# Mutating a nanobody against a PAS domain S-box protein

The target, a PAS domain S-box protein from Alphaproteobacteria: MDRSEHSLGTSSKFELLVQSVTDYAIYMLDAQGRVASWNPGARRFKGYEHDEIIGEHFSRFYTQEDQTREIPRIALETAERDGRFEAEGWRVRKDGSRFWASVVIDPIRNPTGTVVGFAKVTRDLTERRVAEEE

The starting nanobody, numbered sequentially along the chain: QVQLVESGGGSVQPGESLRLSCQASGRVYSILVMAWYRQAPGKQRELVARIYLDGRTKYGDSAWGRFTISRDNTRNTVYLQMTSLNVEDTAVYYCNGFIRESRSILYARDYWGRGTQVTVSS

The two are predicted to dock like this:
Amino acid sequence: MDRSEHSLGTSSKFELLVQSVTDYAIYMLDAQGRVASWNPGARRFKGYEHDEIIGEHFSRFYTQEDQTREIPRIALETAERDGRFEAEGWRVRKDGSRFWASVVIDPIRNPTGTVVGFAKVTRDLTERRVAEEE
Amino acid sequence: QVQLVESGGGSVQPGESLRLSCQASGRVYSILVMAWYRQAPGKQRELVARIYLDGRTKYGDSAWGRFTISRDNTRNTVYLQMTSLNVEDTAVYYCNGFIRESRSILYARDYWGRGTQVTVSS
């Protein structure tokens, strides 16, 4: 049985899956909170192109008030400490507009348990929030 | 639901001290950060002091050196010890908390108290 001719490589399958998801922003941060990957959903929701956002700190997606309160740092510390951070709140697009987001941040650990990055999943809930507020 | 209730406000003379308390009640899983803000008549709300879950603190410029924030996690309470009060400290003091609730969905939300008045006059 020759599996190499009939299957995508494992890396290629995961890349295709993430690149096919447009209803969620799915991307990685490095251990310091800098953007390390950027799927089409992230581009659609936040407005940044891949090449302009890779290496930038994810705090820029937060409102100025939340940045001043250090919420982005609390989010990563909580994810590391508890294995997950979840929140709903306003996030800011490249053009300055705001959207209501559901955010999940999970740490990515190497085999020795050291955090090497974070996986971030964001869903735009603006339509649901507007409908609930009438 | 989580409620924040401030207490300890009142009228004092310049140079005196007050201790404010803010208690979080309801479904509290963890308190990620708690803070005191204040707003004097005709002014914008400003940070007085903030305390994080790990015990780190930050102080607003007007409070540094005179005020101390502390927390008691067993009672879900934050305190503001104010010393050397002056007329410029007259304001409504508000408690704020960024708090994770203890339901099946663990997510953080902001809560605000109704405020407590502090008046410093000679």

All structures and binding effects described here are computed predictions, not measurements.

## R56W and Y107R

In the starting nanobody, the initial reference, CDR2 Arg56 lies near the target's like-charged Arg73, and CDR3 Tyr107 rests against target Glu86 and Ala87. Mutating both is predicted to be severely damaging. The candidate has no reliable binding pose, so neither mutation can be singled out.

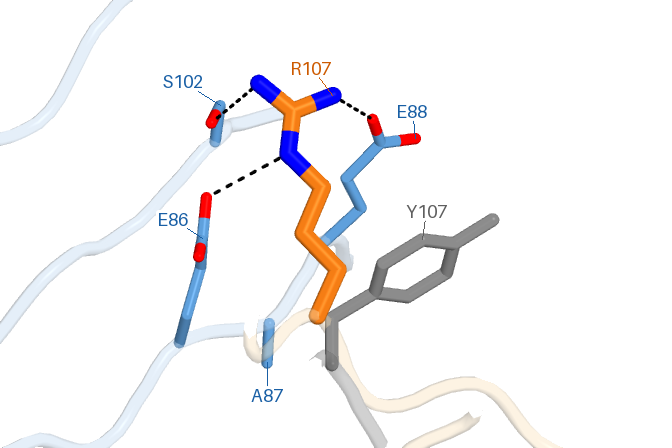
Y107R beside target Glu86, Ala87 and Glu88, with the old side chain gray, the new one orange and target residues blue. The close-ups each come from a single predicted structure, whose polar contacts are dashed; the description keeps to bonds found in a majority of the models.

## R56W and L106Q

R56W now accompanies a mutation of CDR3 Leu106, which grazes target Glu86. This pair is predicted to be very harmful, again leaving the pose uncertain. Suspicion falls on the shared tryptophan, although it is never tested alone.

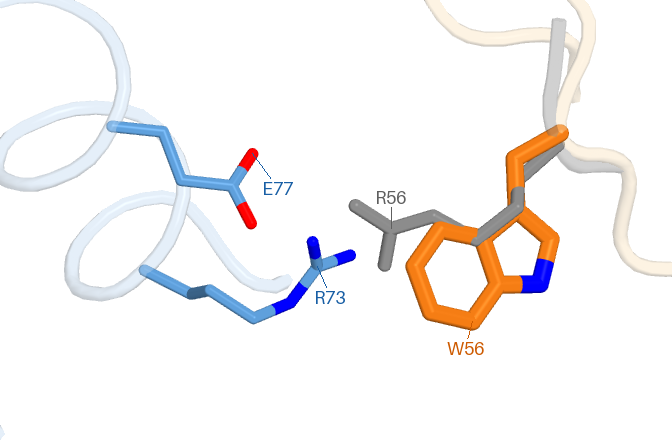
R56W, laid onto the reference pose, near target Arg73 and Glu77.

## N96T and L106T

CDR3 residues Asn96 and Leu106 lightly touch target Arg69 and Glu86, respectively. Threonine at both is predicted to be harmless, with no real gain. Thr96 makes no lasting contact, while Thr106 hydrogen-bonds to target Glu86. An added hydrogen bond need not improve a design, so the reference stays.

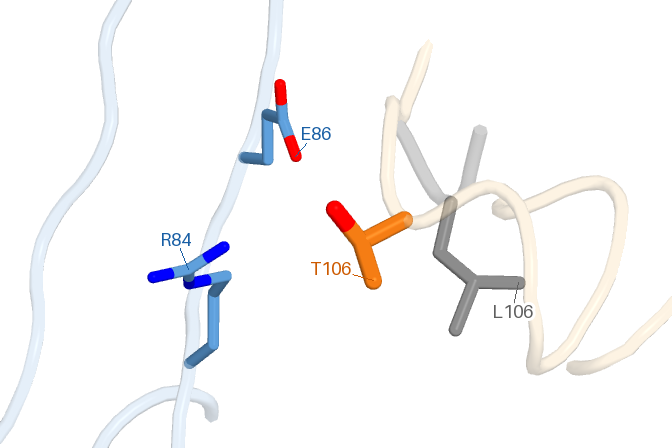
L106T near target Arg84 and Glu86.

## Y52A and R56K

CDR2 Tyr52 lies against target Glu70 and Ile74, hydrogen-bonding to Glu70 and the Arg69 backbone; binder Arg56 neighbors target Arg73. The candidate's mutations are predicted to be highly damaging, and no dependable pose emerges. Lysine preserves the charge, so losing the tyrosine is the likelier cause.

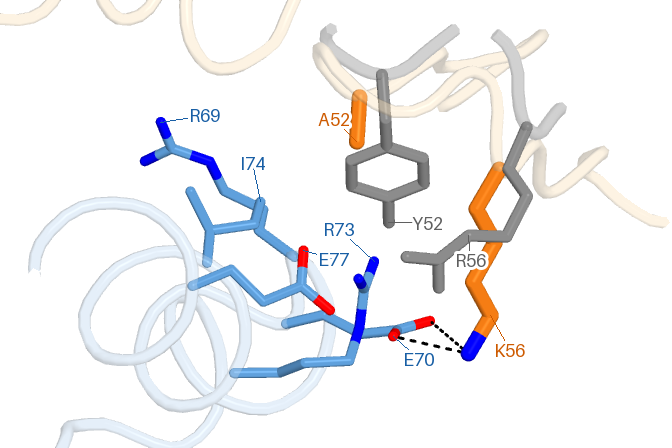
Y52A and R56K facing target Arg69, Glu70, Arg73 and Ile74.

## Y52F and L53F

This candidate removes Tyr52's hydroxyl, keeping the ring that meets target Glu70 and Ile74, and enlarges CDR2 Leu53, which brushes target Arg81. The combination is predicted to be very harmful. With the pose unresolved, either lost hydrogen bonding or added bulk could be responsible.

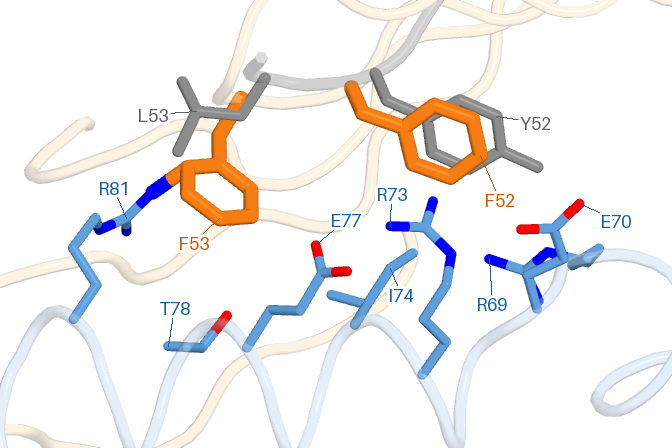
Y52F and L53F near target Glu70, Ile74 and Arg81.

## F98G and L106I

CDR3 Phe98 nestles against target Ile71 and Phe85, while Leu106 skims target Glu86. Replacing them is predicted to be severely damaging. No trustworthy pose remains, perhaps because glycine leaves that hydrophobic patch uncovered and loosens the loop.

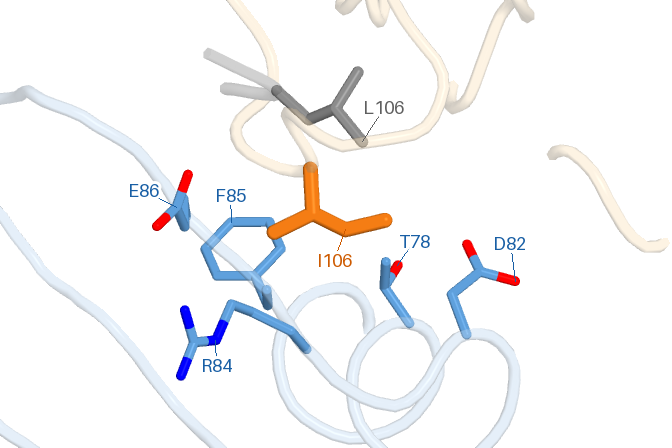
L106I, laid onto the reference pose, near target Arg84, Phe85 and Glu86.

## F98L and R100L

Phe98, the partner of target Ile71 and Phe85, changes together with CDR3 Arg100, which forms a salt bridge with target Asp82 but sits near target Arg81. The two leucines are predicted to be advantageous, and this candidate becomes the reference.

Leu98 lightly contacts target Arg69, Ile71 and Ile74, and Leu100 grazes target Thr78, Arg81 and Asp82. In CDR1, Tyr29 gains packing and a hydrogen bond with target Asp82, and Ser30 hydrogen-bonds to target Arg81. Relieved repulsion and these new contacts may outweigh the lost salt bridge.

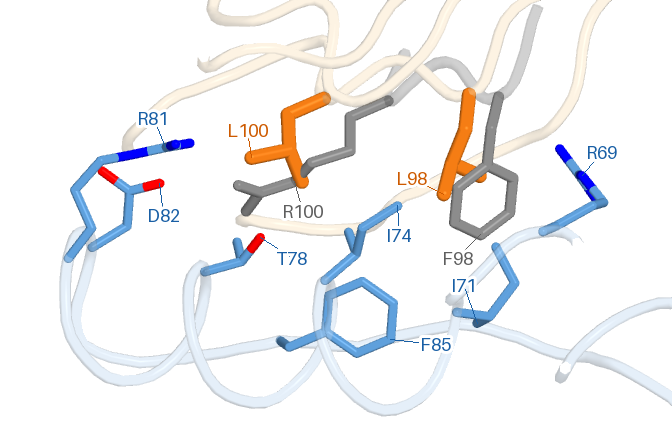
F98L and R100L among target Ile71, Ile74, Thr78, Arg81, Asp82 and Phe85.

## L106G and Y107R

In the new reference, Leu106 leans on target Asp82 and Arg84 and shares a backbone hydrogen bond with Glu86. Tyr107 covers target Glu86 and Ala87 and hydrogen-bonds to Glu88. Mutating these neighbors is predicted to be helpful, and both mutations are carried forward.

Gly106 holds no persistent contact, but Arg107 lies along target residues 86 to 88, forming salt bridges with both glutamates. Binder Arg103 also settles against target Asp82. Charge complementarity plausibly contributes, though Y107R's earlier showing alongside R56W indicates that context matters.

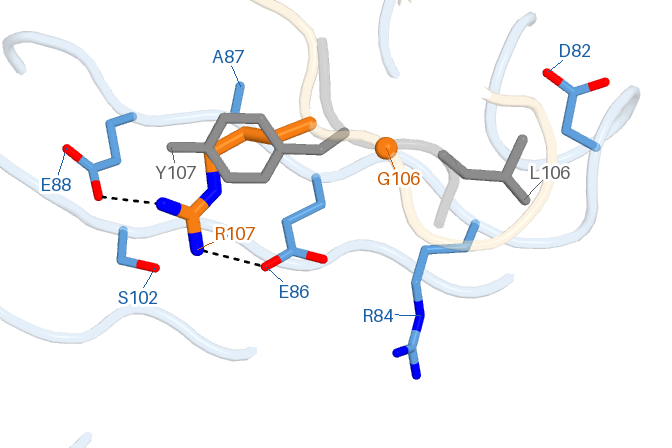
L106G and Y107R near target Arg84, Glu86, Ala87 and Glu88.

## R50L and A108K

CDR2 Arg50 presses against target Arg69 despite their matching charges. CDR3 Ala108 contacts target Phe85 and pairs backbone to backbone with Glu86. Together, the mutations are predicted to be very harmful, and the pose becomes unreliable. Lysine may be too long for the backbone pairing, or Arg50's packing may be missed.

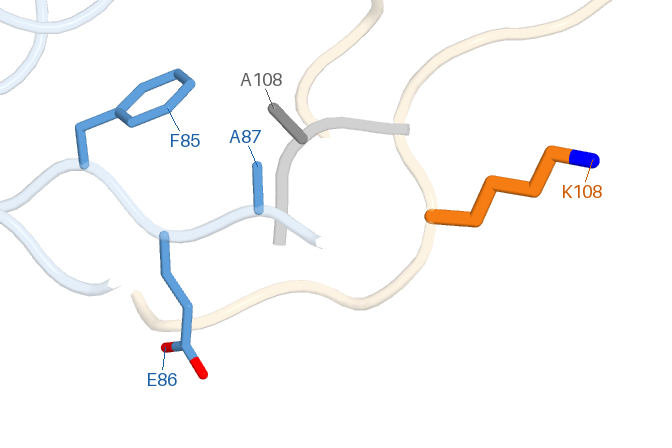
A108K, laid onto the reference pose, beside target Phe85, Glu86 and Ala87.

## L100Q and A108D

Leu100 skims target Thr78, Arg81 and Asp82, while Ala108 adjoins target Phe85 and Glu86. Making both polar is predicted to be highly damaging. Gln100 hydrogen-bonds to target Arg81 and Asp82, but Asp108 meets only target Ala87. Losing the Phe85 contact and the backbone bond to Glu86 probably costs more than the new bonds return.

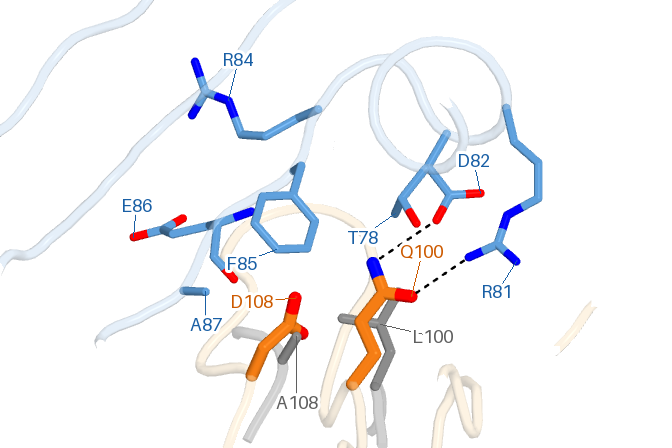
L100Q and A108D near target Arg81, Asp82, Phe85 and Ala87.

## S30R and R103G

CDR1 Ser30 hydrogen-bonds to target Arg81, and CDR3 Arg103 rests on target Asp82. This exchange is predicted to be advantageous, making the candidate the new reference.

Arg30 forms a salt bridge with target Asp82 despite nearby Arg81, while Gly103 has no stable contact. Leu100 settles onto target Thr78, and Gly106 gains a backbone hydrogen bond with target Glu86. Tyr29 and Arg107 lose their packing against target Asp82 and Glu86, respectively. The benefit may come from the salt bridge, a better-seated CDR3, or both.

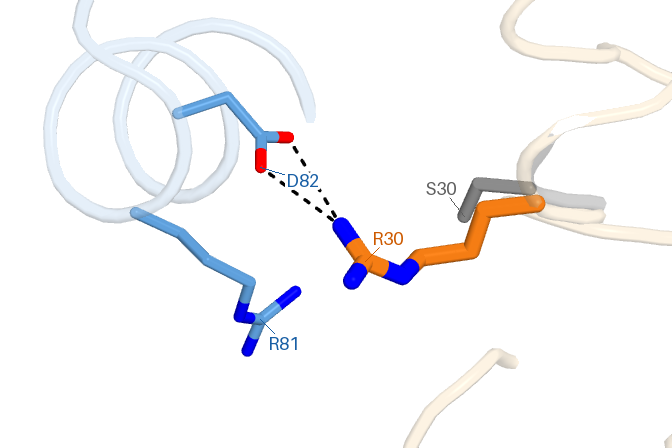
S30R beside target Arg81 and Asp82.

## Y52G and R56N

Tyr52 now lies against target Arg69, Glu70 and Ile74, retaining its bond to the Arg69 backbone. Arg56 forms a salt bridge with target Glu70, near Arg73. Shortening both is predicted to be severely harmful. Gly52 loses contact and Asn56 only brushes target Glu70 and Arg73, which likely weakens CDR2's hold.

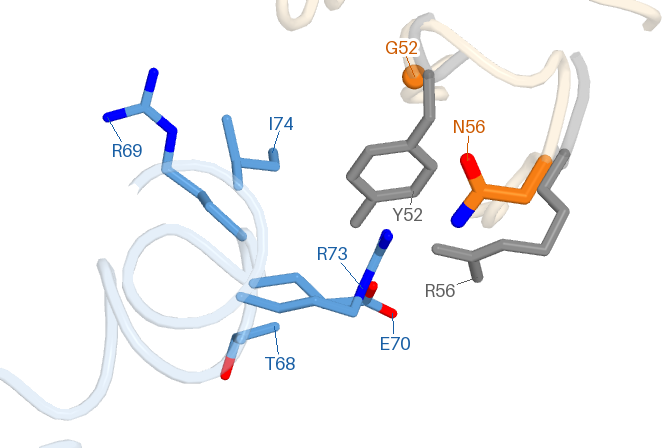
Y52G and R56N facing target Arg69, Glu70, Arg73 and Ile74.

## L100S and G106A

Leu100 sits against target Thr78, and Gly106 bonds through its backbone to target Glu86. Modest as they look, these mutations are predicted to be very damaging. Ser100 loses contact, and Ala106 merely grazes target Glu86. Serine is probably too short, and the added methyl may disturb the present loop conformation.

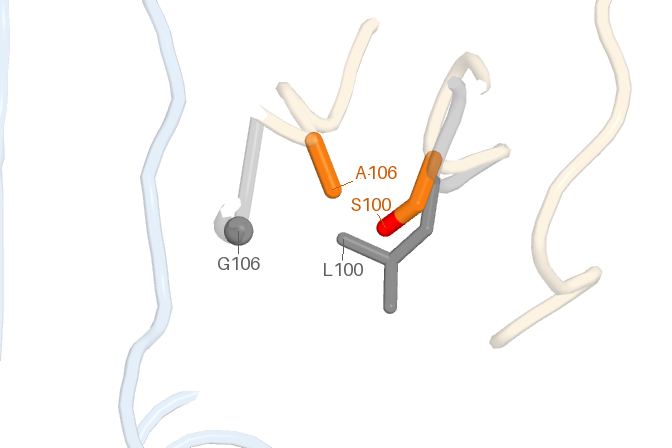
L100S and G106A, with the old binder laid onto the new pose and no target residue close enough to draw.

## V33L and S104R

CDR1 Val33 contacts target Ile74, whereas CDR3 Ser104 has no regular partner. Enlarging both is predicted to be tolerated, leaving the reference unchanged. Leu33 only brushes target Arg69, Ile71 and Ile74, while Arg104 forms a salt bridge with target Glu86. Looser packing may offset the new charge pair.

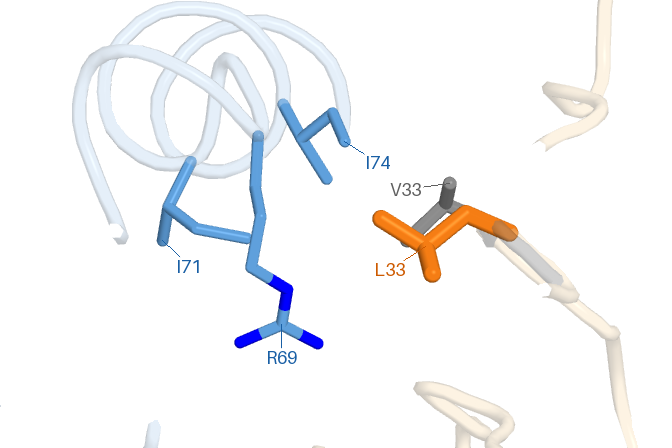
V33L near target Arg69, Ile71 and Ile74.

## L100E and G106Y

Leu100 and Gly106, partners of target Thr78 and Glu86, change again. The result is predicted to be harmful. Glu100 gives up the Thr78 contact and approaches the target's like-charged Asp82, while Tyr106 lacks the backbone bond. Both effects plausibly outweigh the packing gained by binder Leu98 and Arg107.

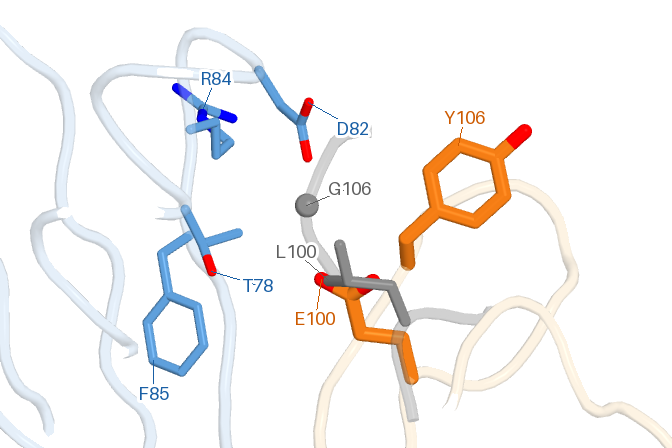
L100E and G106Y near target Thr78, Asp82, Arg84 and Phe85.

## Y29H and Y52D

Tyr29 now only skims target Asp82, while Tyr52 spans target Arg69, Glu70 and Ile74. Their replacement is predicted to be highly damaging. His29 makes no sustained contact. Asp52 gains a salt bridge with target Arg73 but lies near Glu70, and binder Arg50 takes over Arg56's bridge to that glutamate. Charge pairing apparently cannot replace tyrosine's packing and hydrogen bond.

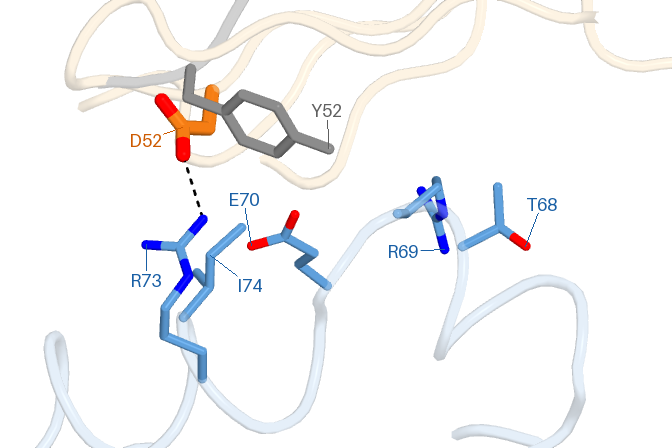
Y52D among target Arg69, Glu70, Arg73 and Ile74.

## G106M and D110Y

Gly106 bonds to the target Glu86 backbone, and CDR3 Asp110 forms a salt bridge with target Arg69. Mutating them is predicted to be harmful. Tyr110 hydrogen-bonds to target Asp66 and Arg69 and rests on Ile71, but Met106 only grazes target Asp82 and Glu86. Leu100 also leaves target Thr78. The new contacts seem not to repay those lost.

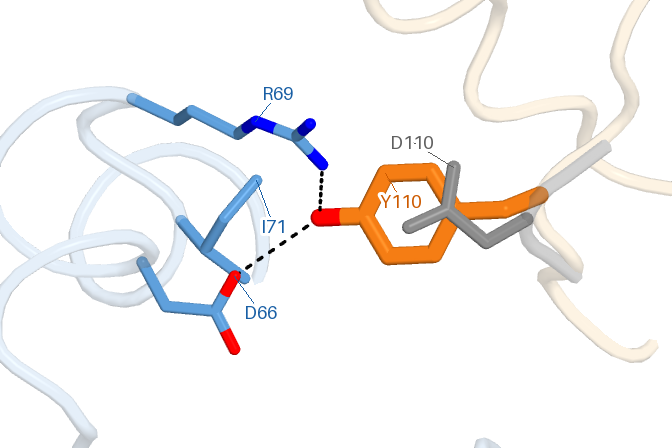
D110Y near target Asp66, Arg69 and Ile71.

## The resulting design

The best design carries S30R, F98L, R100L, R103G, L106G and Y107R. It has a confidently modelled interface and is predicted to bind far better than the starting nanobody.

Its sequence: QVQLVESGGGSVQPGESLRLSCQASGRVYRILVMAWYRQAPGKQRELVARIYLDGRTKYGDSAWGRFTISRDNTRNTVYLQMTSLNVEDTAVYYCNGLILESGSIGRARDYWGRGTQVTVSS

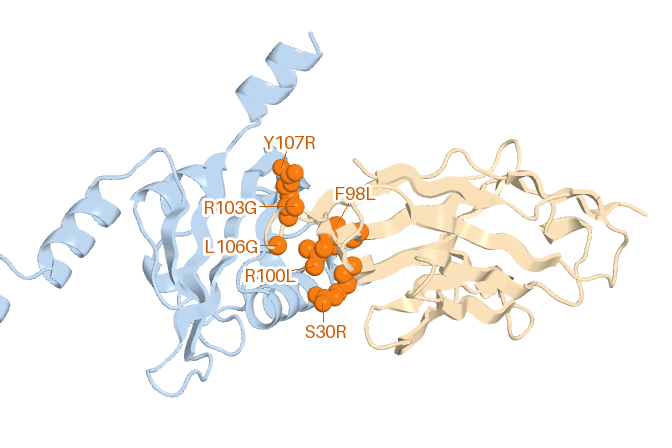
The final complex, with the target pale blue, the binder pale orange and side chains that differ from the start as orange spheres.

## What the target wants

Along the target's helical surface, the predictions favor binder Tyr52 against Arg69, Glu70 and Ile74, with hydrophobic Leu32 and Val33 also covering Ile74 and Leu100 meeting Thr78. Complementary charges surround this packing: binder Arg56 and Lys58 pair with target Glu70, Asp110 with target Arg69, and Arg30 with target Asp82.

At the target's strand, they favor small residues, Gly106 and Ala108, whose backbones bond to Glu86, with Ala108 also touching Phe85. Binder Leu98 and Arg107 arrive in helpful pairs but are not among the final design's steady contacts.

The predictions argue against replacing Tyr52 or Arg56, placing glycine at 98, making position 100 polar, putting a charge at 108, or enlarging Gly106 in the final loop. Because every candidate changes two residues, these preferences remain inferences, best supported where different pairings give the same result.